Swapping side chains in a minibinder against PurS

The target is PurS, a subunit of the purine biosynthesis enzyme phosphoribosylformylglycinamidine synthase, from Bacteroidota.

Target sequence: MSYTAQVVIMPLKELLDPQGKAVLGGLGNLGLGKINDVRVGKNITLQVDAASKEEAKTIAEEAAKKLLANGVMEYFEVTVL

The starting design is a 65-residue minibinder: GKLERLKELAREFERTMNQHASLIKQVQNDDELSEFAKEVKKQQIRDMMVKITKYHKNEMEKVLQ

Structure prediction before any mutation:
């Protein structure tokens, strides 16, 4: 069975995100000053052969831990569609 | 004023760079990582430190305009 897994990867909350700061500044220049913070990450889509959604999630989490995310800088969340 | 803003930027830069230096140590000391994985992850941290340096430089330039 093939499942689609989404891996959302974000910078750890305690770390400066310079891309987020640049976007925040740009939004302020456009008059959107009510936005007080911006954090930028990535969403990686995987196609996973597995017997169940639970197995697909486990495989995607292993891929995120081993390669897709840098655990000292980032956290991730996996959703199987 | 400008001087106080420059001091704040300098303190933020030092704090953030120290945080990332500590993360490099954390990766180097992780015995669950292969030497290849250590080098990849440390390079990712160094690349981010470069981006932070550019951000800081740009913020300093804005204050000095």
């Amino acid at each position: 069975m093939s499942y689609t897994a989404q891996v959302v990867i974000m910078p750890l909350k305690e770390l400066l995100d310079p891309q987020g700061k640049a976007v925040l500044g740009g939004l302020g220049n456009l008059g959107l000053g009510k936005i007080n913070d911006v954090r930028v990450g990535k969403n990686i889509t995987l196609q996973v052969d597995a017997a169940s959604k639970e197995e697909a999630k486990t495989i995607a989490e292993e891929a995120a831990k081993k390669l897709l995310a840098n655990g000292v800088m980032e956290y991730f969340e996996v959703t199987v569609l | 004023g400008k001087l106080e803003r420059l001091k704040e930027l300098a303190r933020e830069f030092e704090r953030t760079m120290n945080q990332h230096a500590s993360l490099i140590k954390q990766v180097q000391n992780d015995d669950e990582l292969s030497e290849f994985a250590k080098e990849v992850k440390k390079q990712q941290i160094r690349d981010m430190m470069v981006k932070i340096t550019k951000y800081h430089k740009n913020e300093m330039e804005k204050v000095l305009q």

The site lies largely on two target loops, one carrying Leu15 and Leu16 and the other Ala69, Asn70, Val72 and Met73, with Pro18 and Lys21 on an adjoining helix. The binder meets it with two helices. All structures and binding changes here come from computational prediction, and none from experiment. Each trial modifies the current lead, meaning the best design so far.

Trial 1 combines K41S and I52S in the binder's second helix and ranks far worse than the start. Lys41 originally rests on target Asn70 and hydrogen bonds with it and the Ala69 backbone, while binder Ile52 covers target Leu16 and Pro18. The variant has no reliable placement. Serine is probably too short for one or both roles.

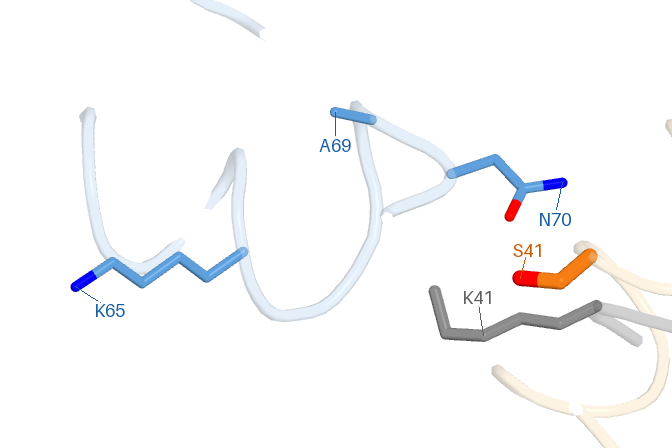
The K41S swap near target Lys65, Ala69 and Asn70, with the old side chain gray, the new one orange and target residues blue. Each close-up shows one of several predicted models, with close polar atoms joined by dashes; the description keeps to bonds found in a majority of the models.

Trial 2, L23Q in the first helix, is predicted to diminish binding sharply. Leucine sits against target Leu15 and Val72, and with glutamine the binding arrangement becomes uncertain. A polar amide likely suits this greasy patch poorly.

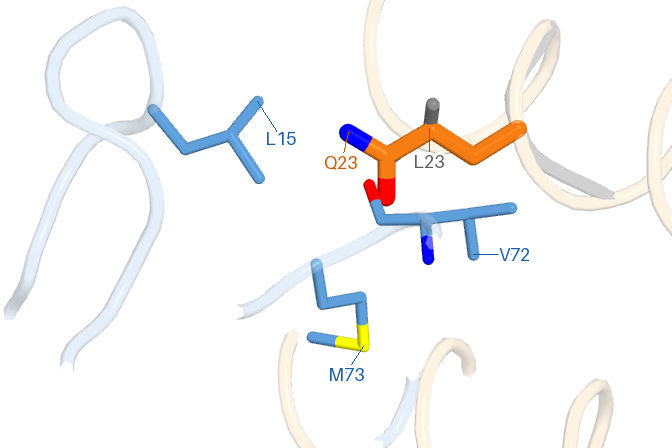
L23Q overlaid on the earlier design's pose, with target Leu15, Val72 and Met73.

In trial 3, with T16Q, D30N and V50K, predicted binding is weaker. Binder position 16, in the first helix, touches target Leu16 as either threonine or glutamine. Loop position 30 and second-helix position 50 have no consistent target contact before or after, so the contacts leave the decline unexplained.

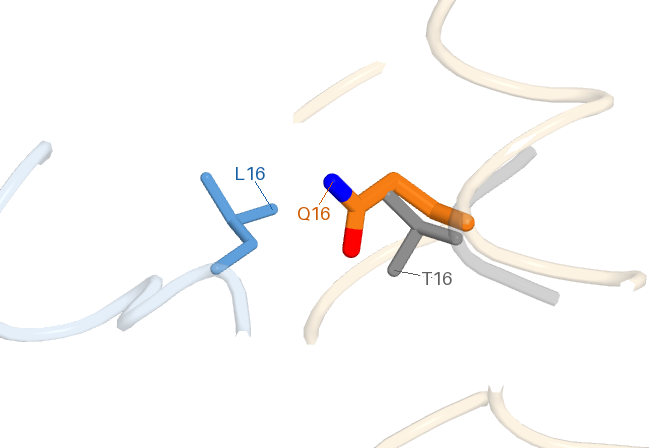
T16Q beside target Leu16.

Trial 4 pairs E12L with Q44R, and the modelled interaction gets much weaker. Binder Glu12, in the first helix, only grazes target Leu16, whereas Gln44, in the second, hydrogen bonds to target Asn70. The variant cannot be placed with confidence. A long, charged arginine may spoil that bond, though E12L could share the blame.

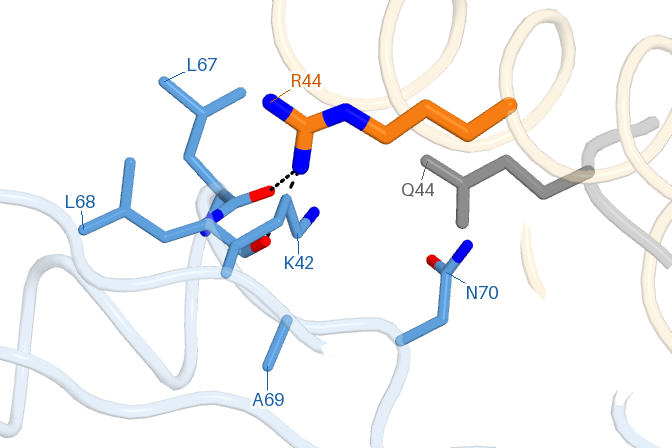
Q44R among target Lys42, Leu67, Leu68, Ala69 and Asn70.

Trial 5, T16S with K51L, is predicted to be neutral. Serine gives up threonine's contact with target Leu16, while the second-helix leucine settles against target Pro18, which lysine hardly reaches. The changes may cancel, or both may matter little. The starting design remains the current lead.

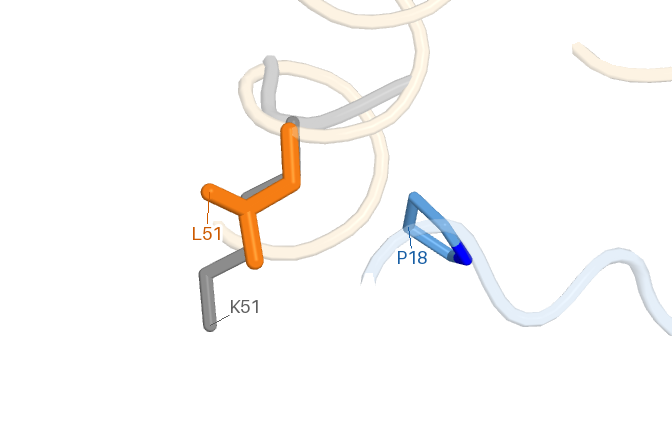
K51L beside target Pro18.

Trial 6 brings G1S and K41E, ranks better and becomes the current lead. Binder Glu41 keeps the packing and backbone hydrogen bond with target Asn70 but loses the bond to Ala69. The binder's first residue makes no lasting contact either way. Nothing in these contacts accounts for the gain, and neither swap can be credited alone.

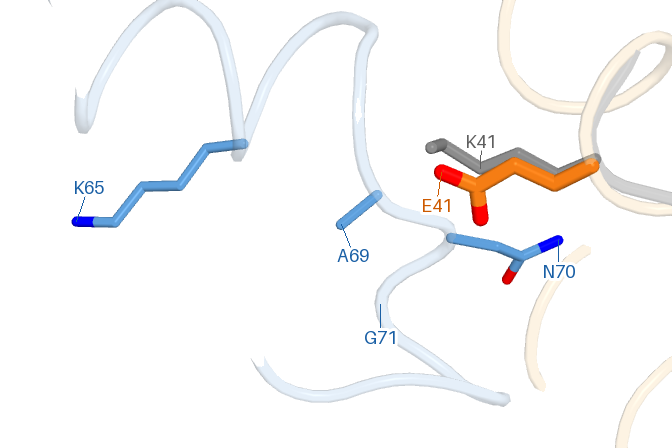
K41E with target Lys65, Ala69, Asn70 and Gly71.

Trial 7, L23F, is predicted to boost binding and is carried forward. Phenylalanine retains leucine's contacts with target Leu15 and Val72 and also reaches Met73. Elsewhere, binder Phe36 gains target Leu67, while binder Gln19 and Ile52 ease off target Leu15 and Pro18, respectively. The larger ring seems to fill the hydrophobic patch better, consistent with glutamine's poor showing here.

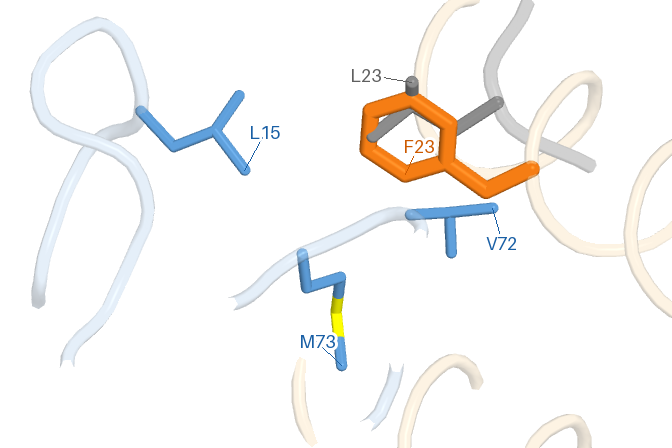
L23F with target Leu15, Val72 and Met73.

Trial 8 takes K51L alone, and predicted binding is essentially unchanged, so the swap is not kept. In the current lead, Lys51 already leans on target Pro18, and leucine does the same. The hydrocarbon stretch of lysine apparently serves just as well.

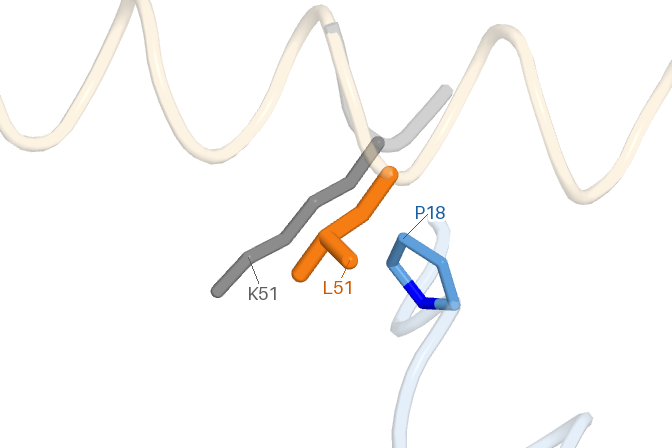
K51L next to target Pro18.

With L33R, A37S and Q44M, trial 9 ranks much worse. Binder loop residue 33 shifts from skimming target Lys65 and Lys66 to skimming Gly71 and Val72. In the second helix, Ser37 gains a hydrogen bond to the target Lys66 backbone, while Met44 lies against target Asn70 without glutamine's hydrogen bond. That loss is a plausible cause, but it is not isolated.

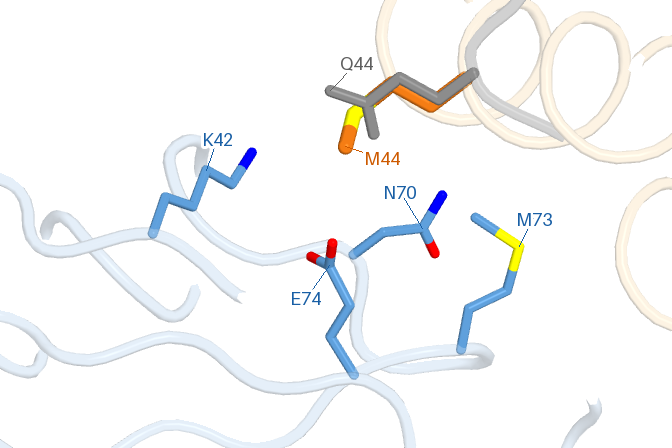
Q44M with target Lys42, Asn70, Met73 and Glu74.

Trial 10, H20K, is predicted to be strongly deleterious. Binder His20, in the first helix, only brushes target Met73, yet lysine leaves no dependable model of the complex. So light a contact explains little, though a charge beside the hydrophobic patch may be costly.

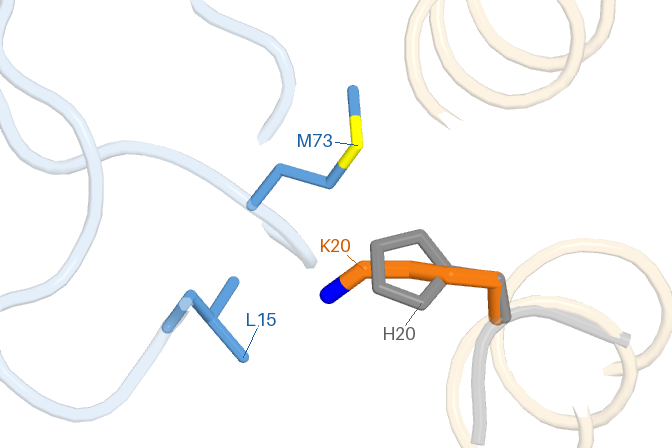
H20K overlaid on the earlier design's pose, with target Leu15 and Met73.

In trial 11, Q26W makes the modelled interaction far weaker. This first-helix position meets target Val72 with either side chain, so the contacts offer no clear reason. Tryptophan may simply be too bulky.

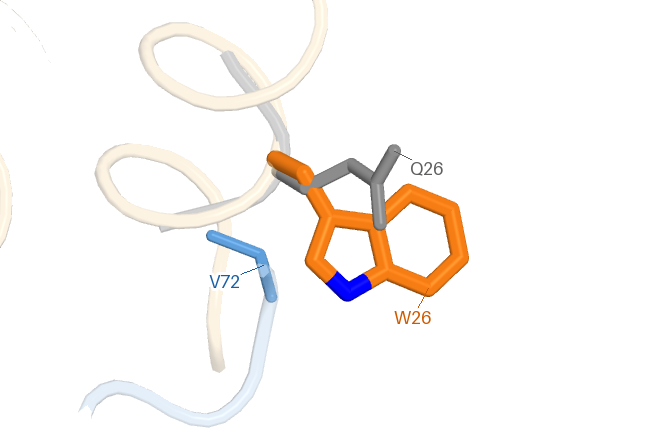
Q26W beside target Val72.

Trial 12 joins Q19Y, H20K and A37Y, and predicted binding is much weaker. The original residues touch the target only lightly: binder Gln19 at Leu15, His20 at Met73, and Ala37 at Lys66 and Leu67. The variant's placement is uncertain. H20K alone already causes a large drop, so little can be inferred about the tyrosines.

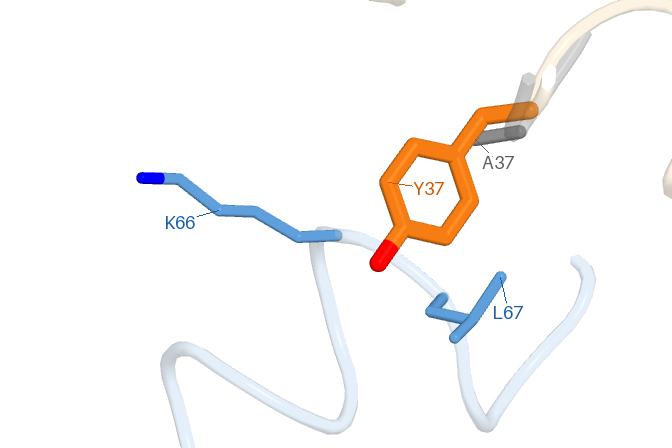
A37Y overlaid on the earlier design's pose, with target Lys66 and Leu67.

Trial 13, Q44I, ranks far worse. Isoleucine's side chain cannot replace glutamine's hydrogen bond to target Asn70, and no convincing bound arrangement emerges. This single swap strengthens the inference that Asn70 needs a suitable polar partner here.

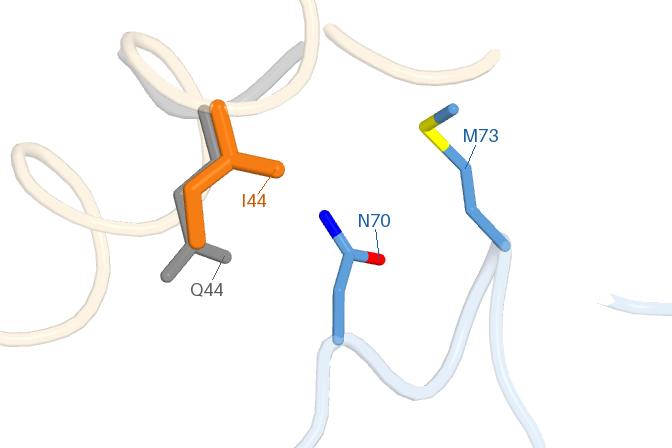
Q44I with target Asn70 and Met73.

Trial 14 makes V27A, A37G and K51F, which together are predicted to diminish binding greatly. Binder position 27, in the first helix, loses target Val72, and position 37 loses its faint contacts. Binder Phe51 stays on target Pro18, and binder Glu41 gains a hydrogen bond to the target Gly71 backbone. Lost hydrophobic packing or a helix loosened by glycine could be responsible, but the swaps cannot be separated.

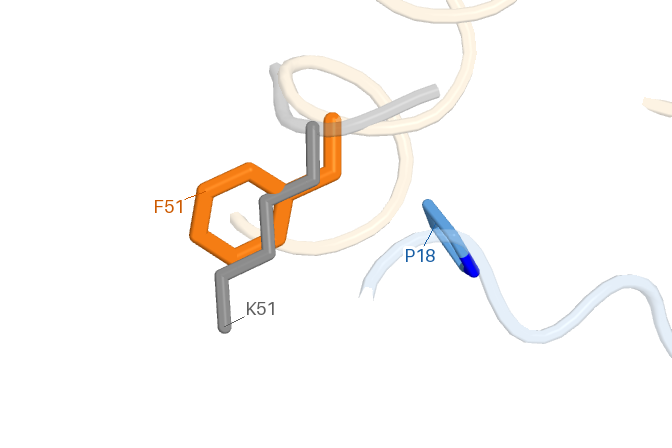
K51F beside target Pro18.

In trial 15, with T16M, E41K and E61L, the modelled interaction gets stronger, and all three enter the current lead. Binder Met16 reaches target Leu16, which threonine by now no longer holds steadily. The restored Lys41 keeps glutamate's contacts with target Asn70, adds packing on Leu67 and hydrogen bonds to the Lys65 and Ala69 backbones. Binder position 61, in the second helix, stays out of regular contact. Methionine's reach and lysine's ability to donate bonds to backbone carbonyls may both help, although trial 6 improves while removing this lysine.

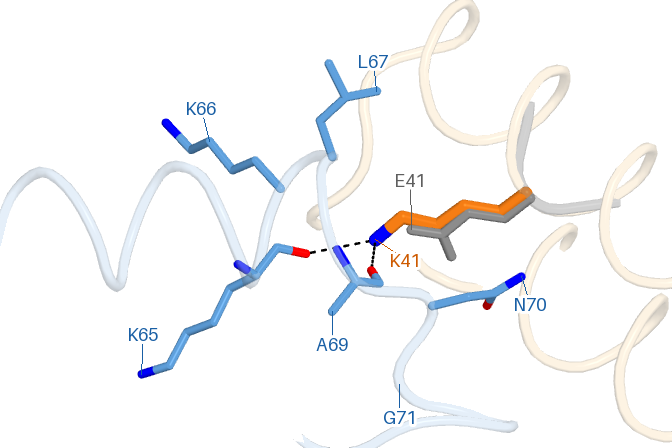
E41K with target Lys65, Lys66, Leu67, Ala69, Asn70 and Gly71.

Trial 16, Q44E, ranks about the same and is not kept. Glutamate preserves the hydrogen bond to target Asn70, though it sits near the like charge of target Glu74. Glutamine and glutamate share a length and an oxygen that accepts hydrogen bonds, which may explain why they fare better than arginine, methionine or isoleucine.

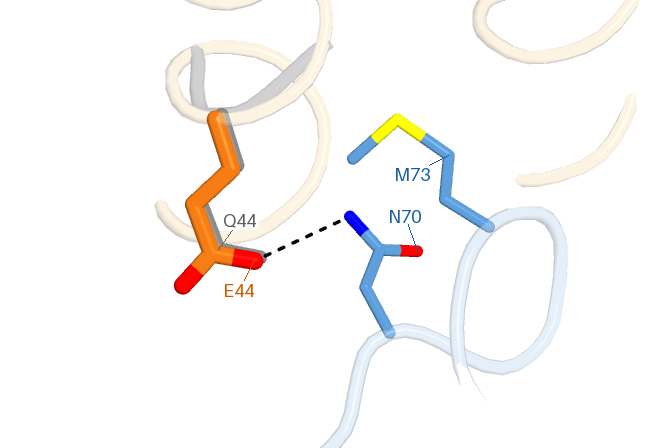
Q44E with target Asn70 and Met73.

The best design overall comes from trial 15. It differs from the start by G1S, T16M, L23F and E61L, ranks far better, and has a confidently predicted interface.

Final sequence: SKLERLKELAREFERMMNQHASFIKQVQNDDELSEFAKEVKKQQIRDMMVKITKYHKNEMLKVLQ

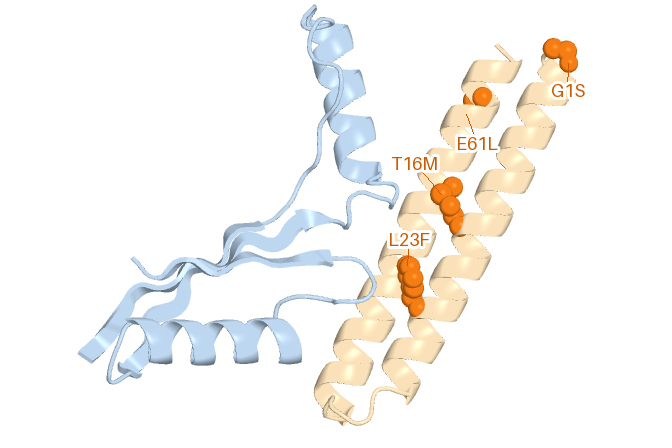
The final complex, with the target pale blue, the binder pale orange and side chains that differ from the start as orange spheres.

The predictions favor a binder that covers target Leu15, Val72 and Met73 with hydrophobic side chains. Phenylalanine is the best residue tried at binder position 23, accompanied by Gln26, Val27, Ile45 and Met48. On one flank, binder Met16, Ile52 and Tyr55 surround target Leu16, and either lysine or leucine at position 51 serves against target Pro18. On the other, binder Phe36 and Val40 cover target Leu67, and binder Leu33 meets target Lys66. Most of these supporting roles rest on modelled contacts rather than single swaps.

At target Asn70, the predictions favor a hydrogen bond from glutamine or glutamate at binder position 44 and a long side chain at 41, where lysine also engages the target backbone but glutamate is tolerated. They disfavor glutamine at binder position 23, lysine at 20, tryptophan at 26 and isoleucine at 44. Less certainly, since the evidence comes from combined swaps, they also argue against arginine or methionine at 44 and against shrinking positions 27, 37, 41 and 52 to very small residues.